User: The target is the GntR-family DNA-binding transcriptional regulator YhcF.

Target sequence: MIWKLTDDRPIWIQLFEQLTLRIVSGLYAPGSAVPTVRALANEAGVNPNTMQRALAELESRGLVETRRTAGRIVTEDLSLIHNVRNELAYARMDEFLASMRALGYTDEQIRELLAAWDKKEEHV

Starting minibinder: MTAREERLARIAALGPEKARVLWEAVEEAVERGDLSIALQRIWREVGGRQTPEQAVRMSDLMLEEYRDAKARRARERAR

The two are predicted to dock like this:
Amino acid sequence: MIWKLTDDRPIWIQLFEQLTLRIVSGLYAPGSAVPTVRALANEAGVNPNTMQRALAELESRGLVETRRTAGRIVTEDLSLIHNVRNELAYARMDEFLASMRALGYTDEQIRELLAAWDKKEEHV
Amino acid sequence: MTAREERLARIAALGPEKARVLWEAVEEAVERGDLSIALQRIWREVGGRQTPEQAVRMSDLMLEEYRDAKARRARERAR
Repeated sequence: MIWKLTDDRPIWIQLFEQLTLRIVSGLYAPGSAVPTVRALANEAGVNPNTMQRALAELESRGLVETRRTAGRIVTEDLSLIHNVRNELAYARMDEFLASMRALGYTDEQIRELLAAWDKKEEHV
Repeated sequence: MTAREERLARIAALGPEKARVLWEAVEEAVERGDLSIALQRIWREVGGRQTPEQAVRMSDLMLEEYRDAKARRARERAR
């Protein structure tokens, strides 16, 4: 997963979101050590203190925990990881639905289109 | 006061060294078309002297000025 930073949103928020994706996708496994602040900052090309703000948000959300001798560890709370992944999935679904409605699709038409898309995937 | 005038006042409030670094970083990044240049330059020149809150504030100001400077350059080129 590559760092992608844009100029239209606060940098620390973009870092936080991309770190969250790494956790919920399993790139950073439950119970594993998160790379150090310096390593993450060097990888992303940002001020370590900006990265630290993003990591503080992860800790506030319970996605990482600071351990005295082990640094920051990805939570082992699989329910939390699952719930966060689902929240992100529904947020993407909302964006999709809003986009389709802007094209003029009704809710029924969207359901029909998704059903047709699902059957198409089942057939080769 | 315009949004730009307010931003310029906030940049000046950083102090002369950090304001200079921000202006130079933005100028270089716009010239080369690469936001990461500004982020790396600010980190290199002032990053070790900032708290997380100060770093976030400075990066927010840098982003605002970067977007505005890109728009100004685009208008100049359209002439």

Advisor: Every structure and binding outcome here is predicted, and none comes from measurement.

User: What does A55D do in the binder's helix 4?

Advisor: A55D ranks worse than the starting design, which remains the reference. A55 rests against target N47 and N49, whereas the mutant has no reliable bound pose. A larger, charged group is probably hard to fit there.

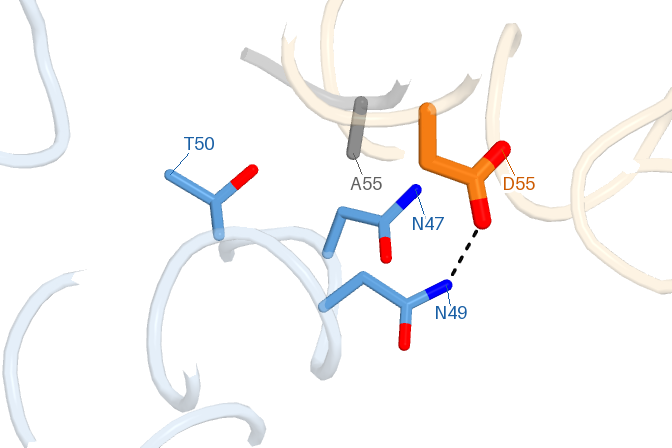
A55D, with the old side chain in gray, the new in orange, and target N47, N49 and T50 in blue. Each close-up shows one of several predicted models, with close polar atoms joined by dashes; the text counts only contacts that most of the models share.

User: And Q50S, in the binder's loop?

Advisor: Q50S ranks lower. Q50 hydrogen-bonds to target N47 and has a backbone hydrogen bond with target N49. With serine, which may be too short for this spot, the binder's placement becomes uncertain.

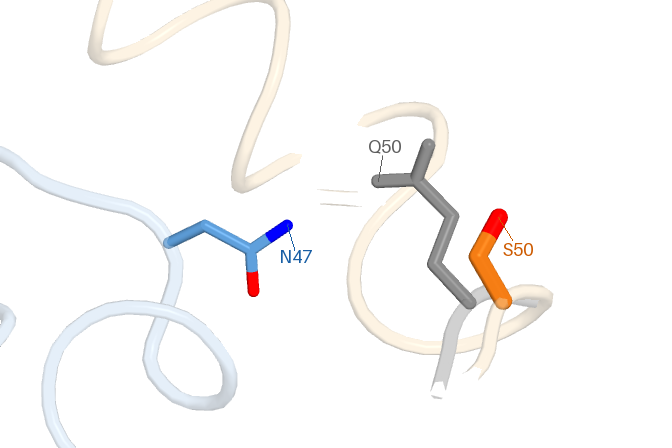
Q50S laid onto the reference pose, beside target N47.

User: What about L39I in helix 3?

Advisor: L39I ranks far better and becomes the reference. Leucine lies against target I11, while isoleucine meets target V46 instead, and binder A55 loses its contact with target N49. The two side chains are equal in size, so the gain probably comes from shape: isoleucine branches closer to the backbone.

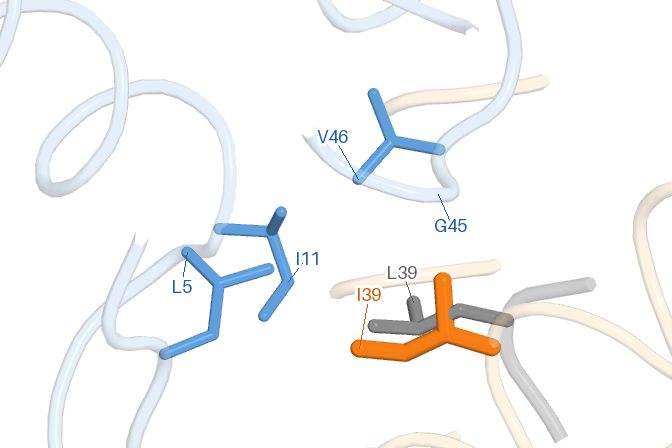
L39I among target L5, I11, G45 and V46.

User: How does W43L fare in the same helix?

Advisor: W43L is predicted to impair binding severely. W43 covers target G45, V46, N47 and P48, and the mutant cannot be placed with confidence. Leucine is also hydrophobic, but probably cannot span this stretch as the broad indole ring does.

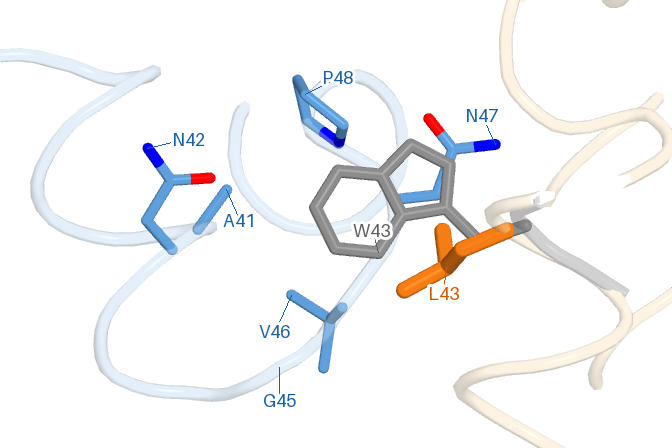
W43L overlaid on the reference pose, near target G45, V46, N47 and P48.

User: What happens with R67H in helix 4?

Advisor: It ranks far lower. R67 lies against target D7, and histidine leaves no dependable pose. Being shorter and mostly neutral, it is plausibly a poor partner for that acidic loop residue.

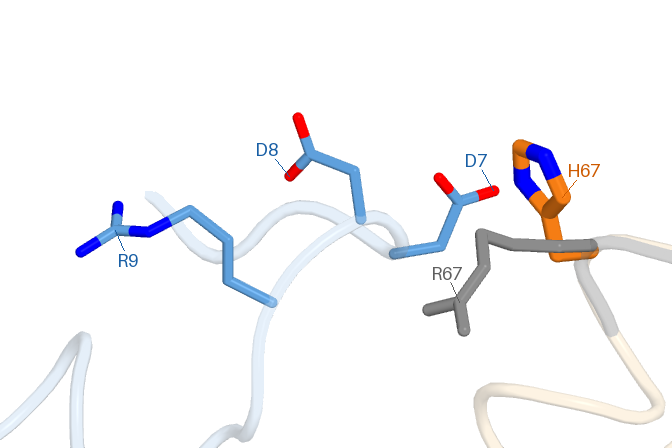
R67H beside target D7, D8 and R9.

User: And L63Y, a turn earlier?

Advisor: L63Y ranks much worse. L63 nestles against target D7, P10 and I11, but the tyrosine mutant has no clear placement. Either the ring's bulk or its polar hydroxyl could be responsible.

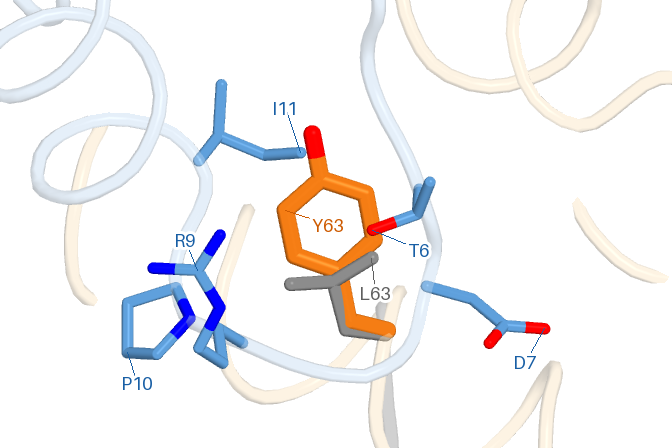
L63Y laid onto the reference pose, with target D7, P10 and I11.

User: What does L63F do?

Advisor: L63F also ranks far worse. The leucine's packing against target D7, P10 and I11 again gives way to an uncertain pose. Phenylalanine has no hydroxyl, which points to the large, flat ring as the shared problem.

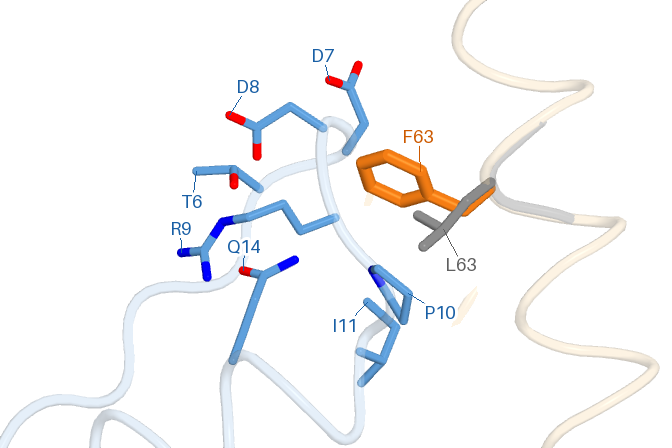
L63F superimposed on the reference pose, near target D7, P10 and I11.

User: How about I39V?

Advisor: I39V ranks far below the reference. I39 touches target V46, and with valine the complex is no longer reliably modelled. Valine keeps the early branch but is a carbon smaller, so this position seems to need reach as well as shape.

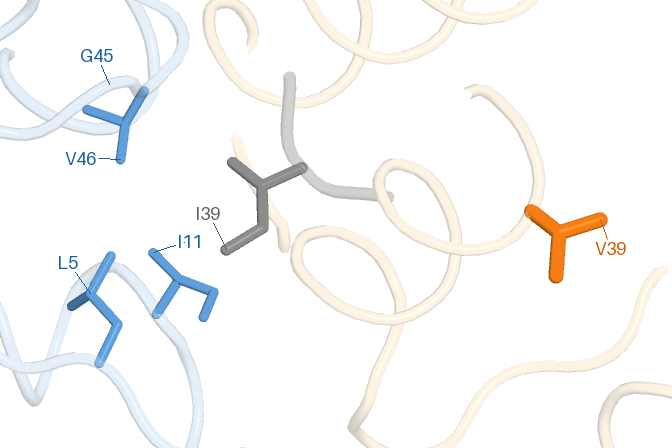
I39V on the reference pose, among target L5, I11, G45 and V46.

User: What is the outcome of R67K?

Advisor: R67K is predicted to impair binding greatly. Lysine keeps the positive charge, yet no trustworthy pose replaces the one with R67 against target D7. Together with the histidine mutant, this suggests a need for arginine's long reach and flat guanidinium group.

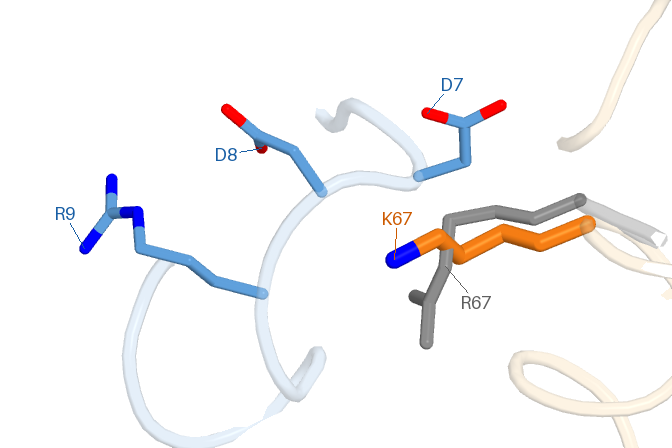
R67K next to target D7, D8 and R9.

User: And S59D in helix 4?

Advisor: S59D ranks far higher, making L39I/S59D the reference. Serine only grazes target I11, whereas aspartate packs against it and hydrogen-bonds to target T50. The longer side chain seems to close a gap while bringing an acceptor within reach of a polar partner.

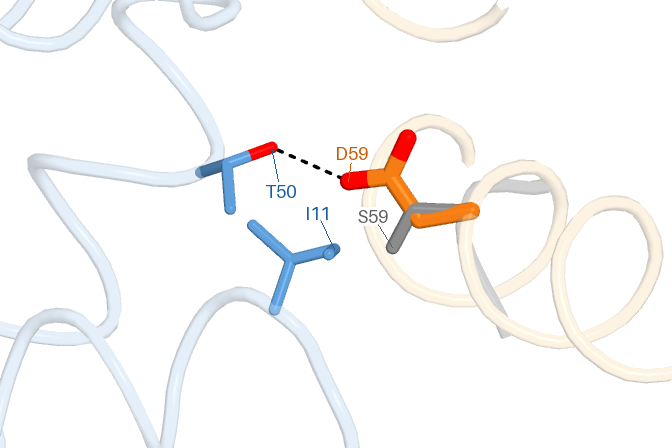
S59D with target I11 and T50.

User: What does Q50R do in the loop?

Advisor: Q50R ranks better, so the reference is now L39I/Q50R/S59D. Just before this mutation, Q50 has a backbone hydrogen bond with target N49. R50 merely brushes that residue, while binder P52 gains a contact with target R53. Arginine's own contacts do not explain the gain, though a small shift of the neighboring helix might.

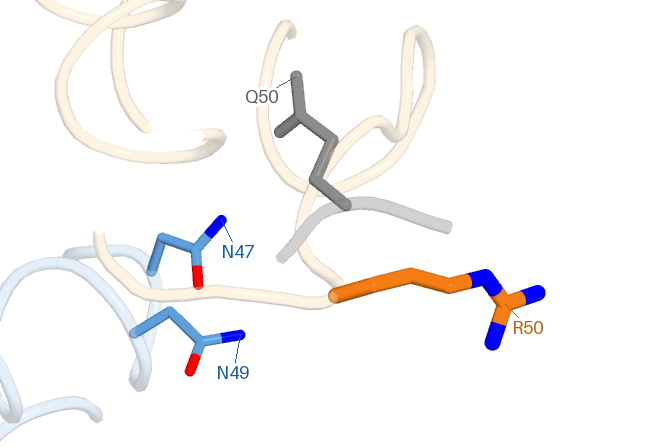
Q50R near target N47 and N49.

User: How does T51Y, next door, compare?

Advisor: T51Y ranks much lower. T51 makes only glancing contact with target N49, yet tyrosine leaves the binding pose in doubt. So faint a contact does not account for this. Threonine may help cap the start of helix 4, a job that suits tyrosine poorly.

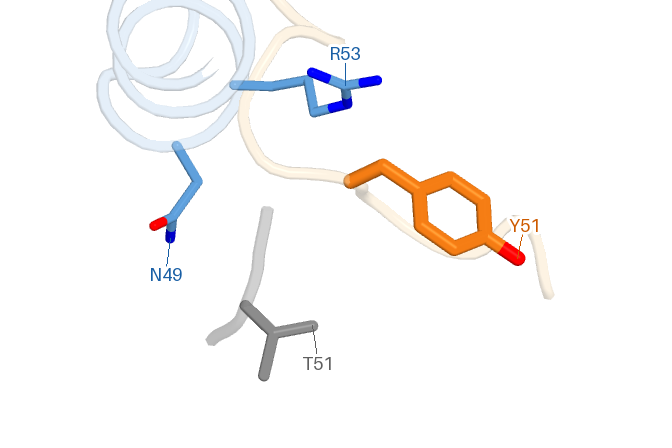
T51Y overlaid on the reference pose, beside target N49 and R53.

User: What about L35Y in helix 3?

Advisor: This mutation is predicted to impair binding sharply. L35 sits against target T6 and D7, and the mutant lacks a convincing pose. A rigid aromatic ring may crowd that target loop.

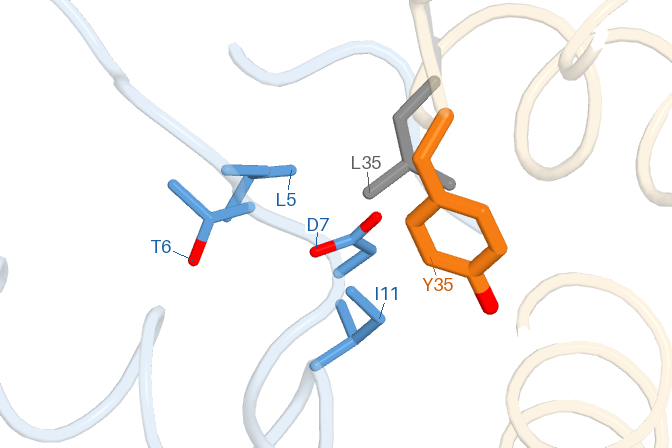
L35Y with target L5, T6, D7 and I11.

User: And P52Q, at the start of helix 4?

Advisor: P52Q ranks worse. P52 contacts target N49, Q52 and R53, while the binder's new glutamine keeps target Q52 and R53 but loses N49. That loss may be the cost, along with the rigidity proline gives to a helix's first turn.

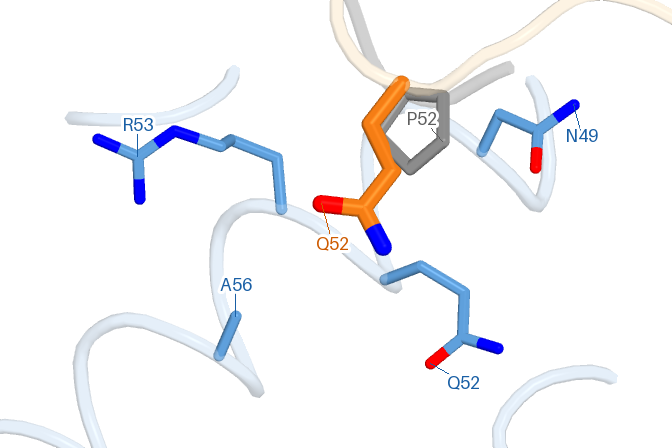
Binder mutation P52Q beside target N49, Q52 and R53.

User: What happens with L63A?

Advisor: L63A ranks far worse. Without leucine against target D7, P10 and I11, the binder has no well-defined placement. Alanine probably leaves a hollow where the aromatic rings are too bulky, so a medium aliphatic side chain appears to fit best.

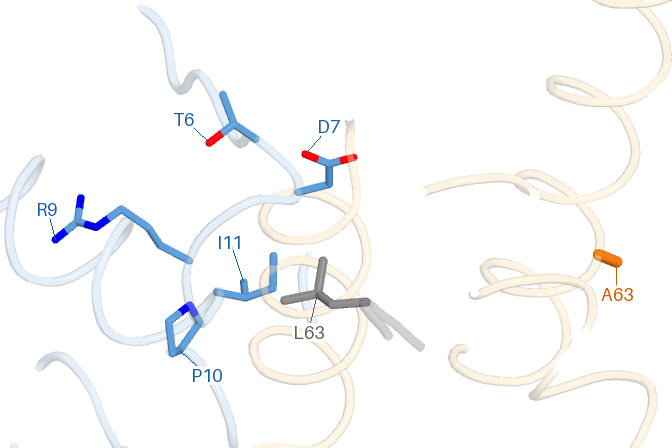
L63A laid onto the reference pose, facing target D7, P10 and I11.

User: How does D59A fare?

Advisor: It ranks far lower. D59 contacts target I11 and hydrogen-bonds to target T50, whereas the alanine mutant's pose is unreliable. Alanine's side chain cannot form that bond, and like serine it is probably too short to pack well here.

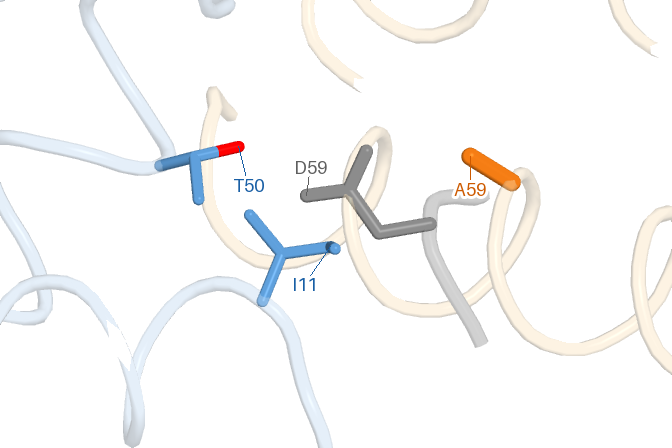
D59A superimposed on the reference pose, with target I11 and T50.

User: What does I39R do?

Advisor: I39R is predicted to impair binding heavily. I39 makes a nonpolar contact with target V46, and arginine yields no credible pose. A long, charged side chain is probably costly to bury near target V46 and I11.

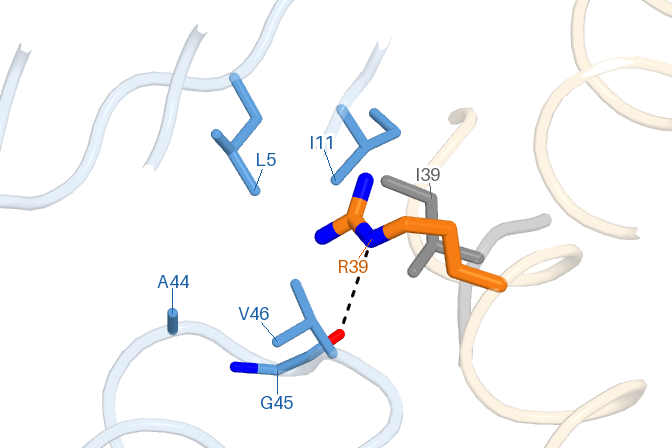
I39R on the reference pose, near target I11, A44, G45 and V46.

User: Which design ranks highest overall?

Advisor: L39I/Q50R/S59D, which ranks far better than the start and has a confidently predicted interface.

Its sequence is: MTAREERLARIAALGPEKARVLWEAVEEAVERGDLSIAIQRIWREVGGRRTPEQAVRMDDLMLEEYRDAKARRARERAR

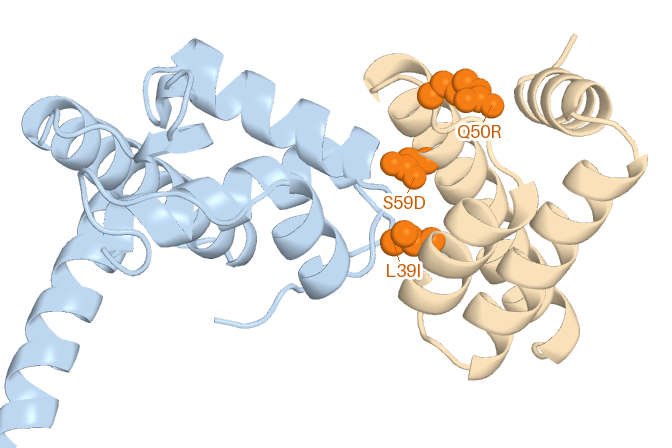
The whole final complex, with the target in pale blue, the binder in pale orange and the L39I/Q50R/S59D side chains as orange spheres.

User: What does this target want from a binder?

Advisor: The predictions favor closely fitted hydrophobic side chains from binder helices 3 and 4. These are leucine at 35 against target T6 and D7, isoleucine at 39 against target V46, tryptophan at 43 across target V46 to P48, and leucine at 63 against target D7, P10 and I11.

Around them, they favor aspartate at 59 to hydrogen-bond with target T50, and arginine at 67, which in the final model hydrogen-bonds to the backbone of target D7. Binder Y66 also packs against D7 and binder K70 forms a salt bridge with it, though neither is varied here. Where the binder's loop enters helix 4, the preferred residues are arginine at 50, threonine at 51, proline at 52 and a small alanine at 55.

In the binder, the predictions disfavor tyrosine at 35 or 51, aromatic rings at 63, arginine at 39, aspartate at 55, glutamine at 52, and smaller side chains at 39, 43, 50, 59 or 63. Even conservative swaps such as I39V and R67K rank far lower, so exact shape appears to matter beyond hydrophobicity or charge alone.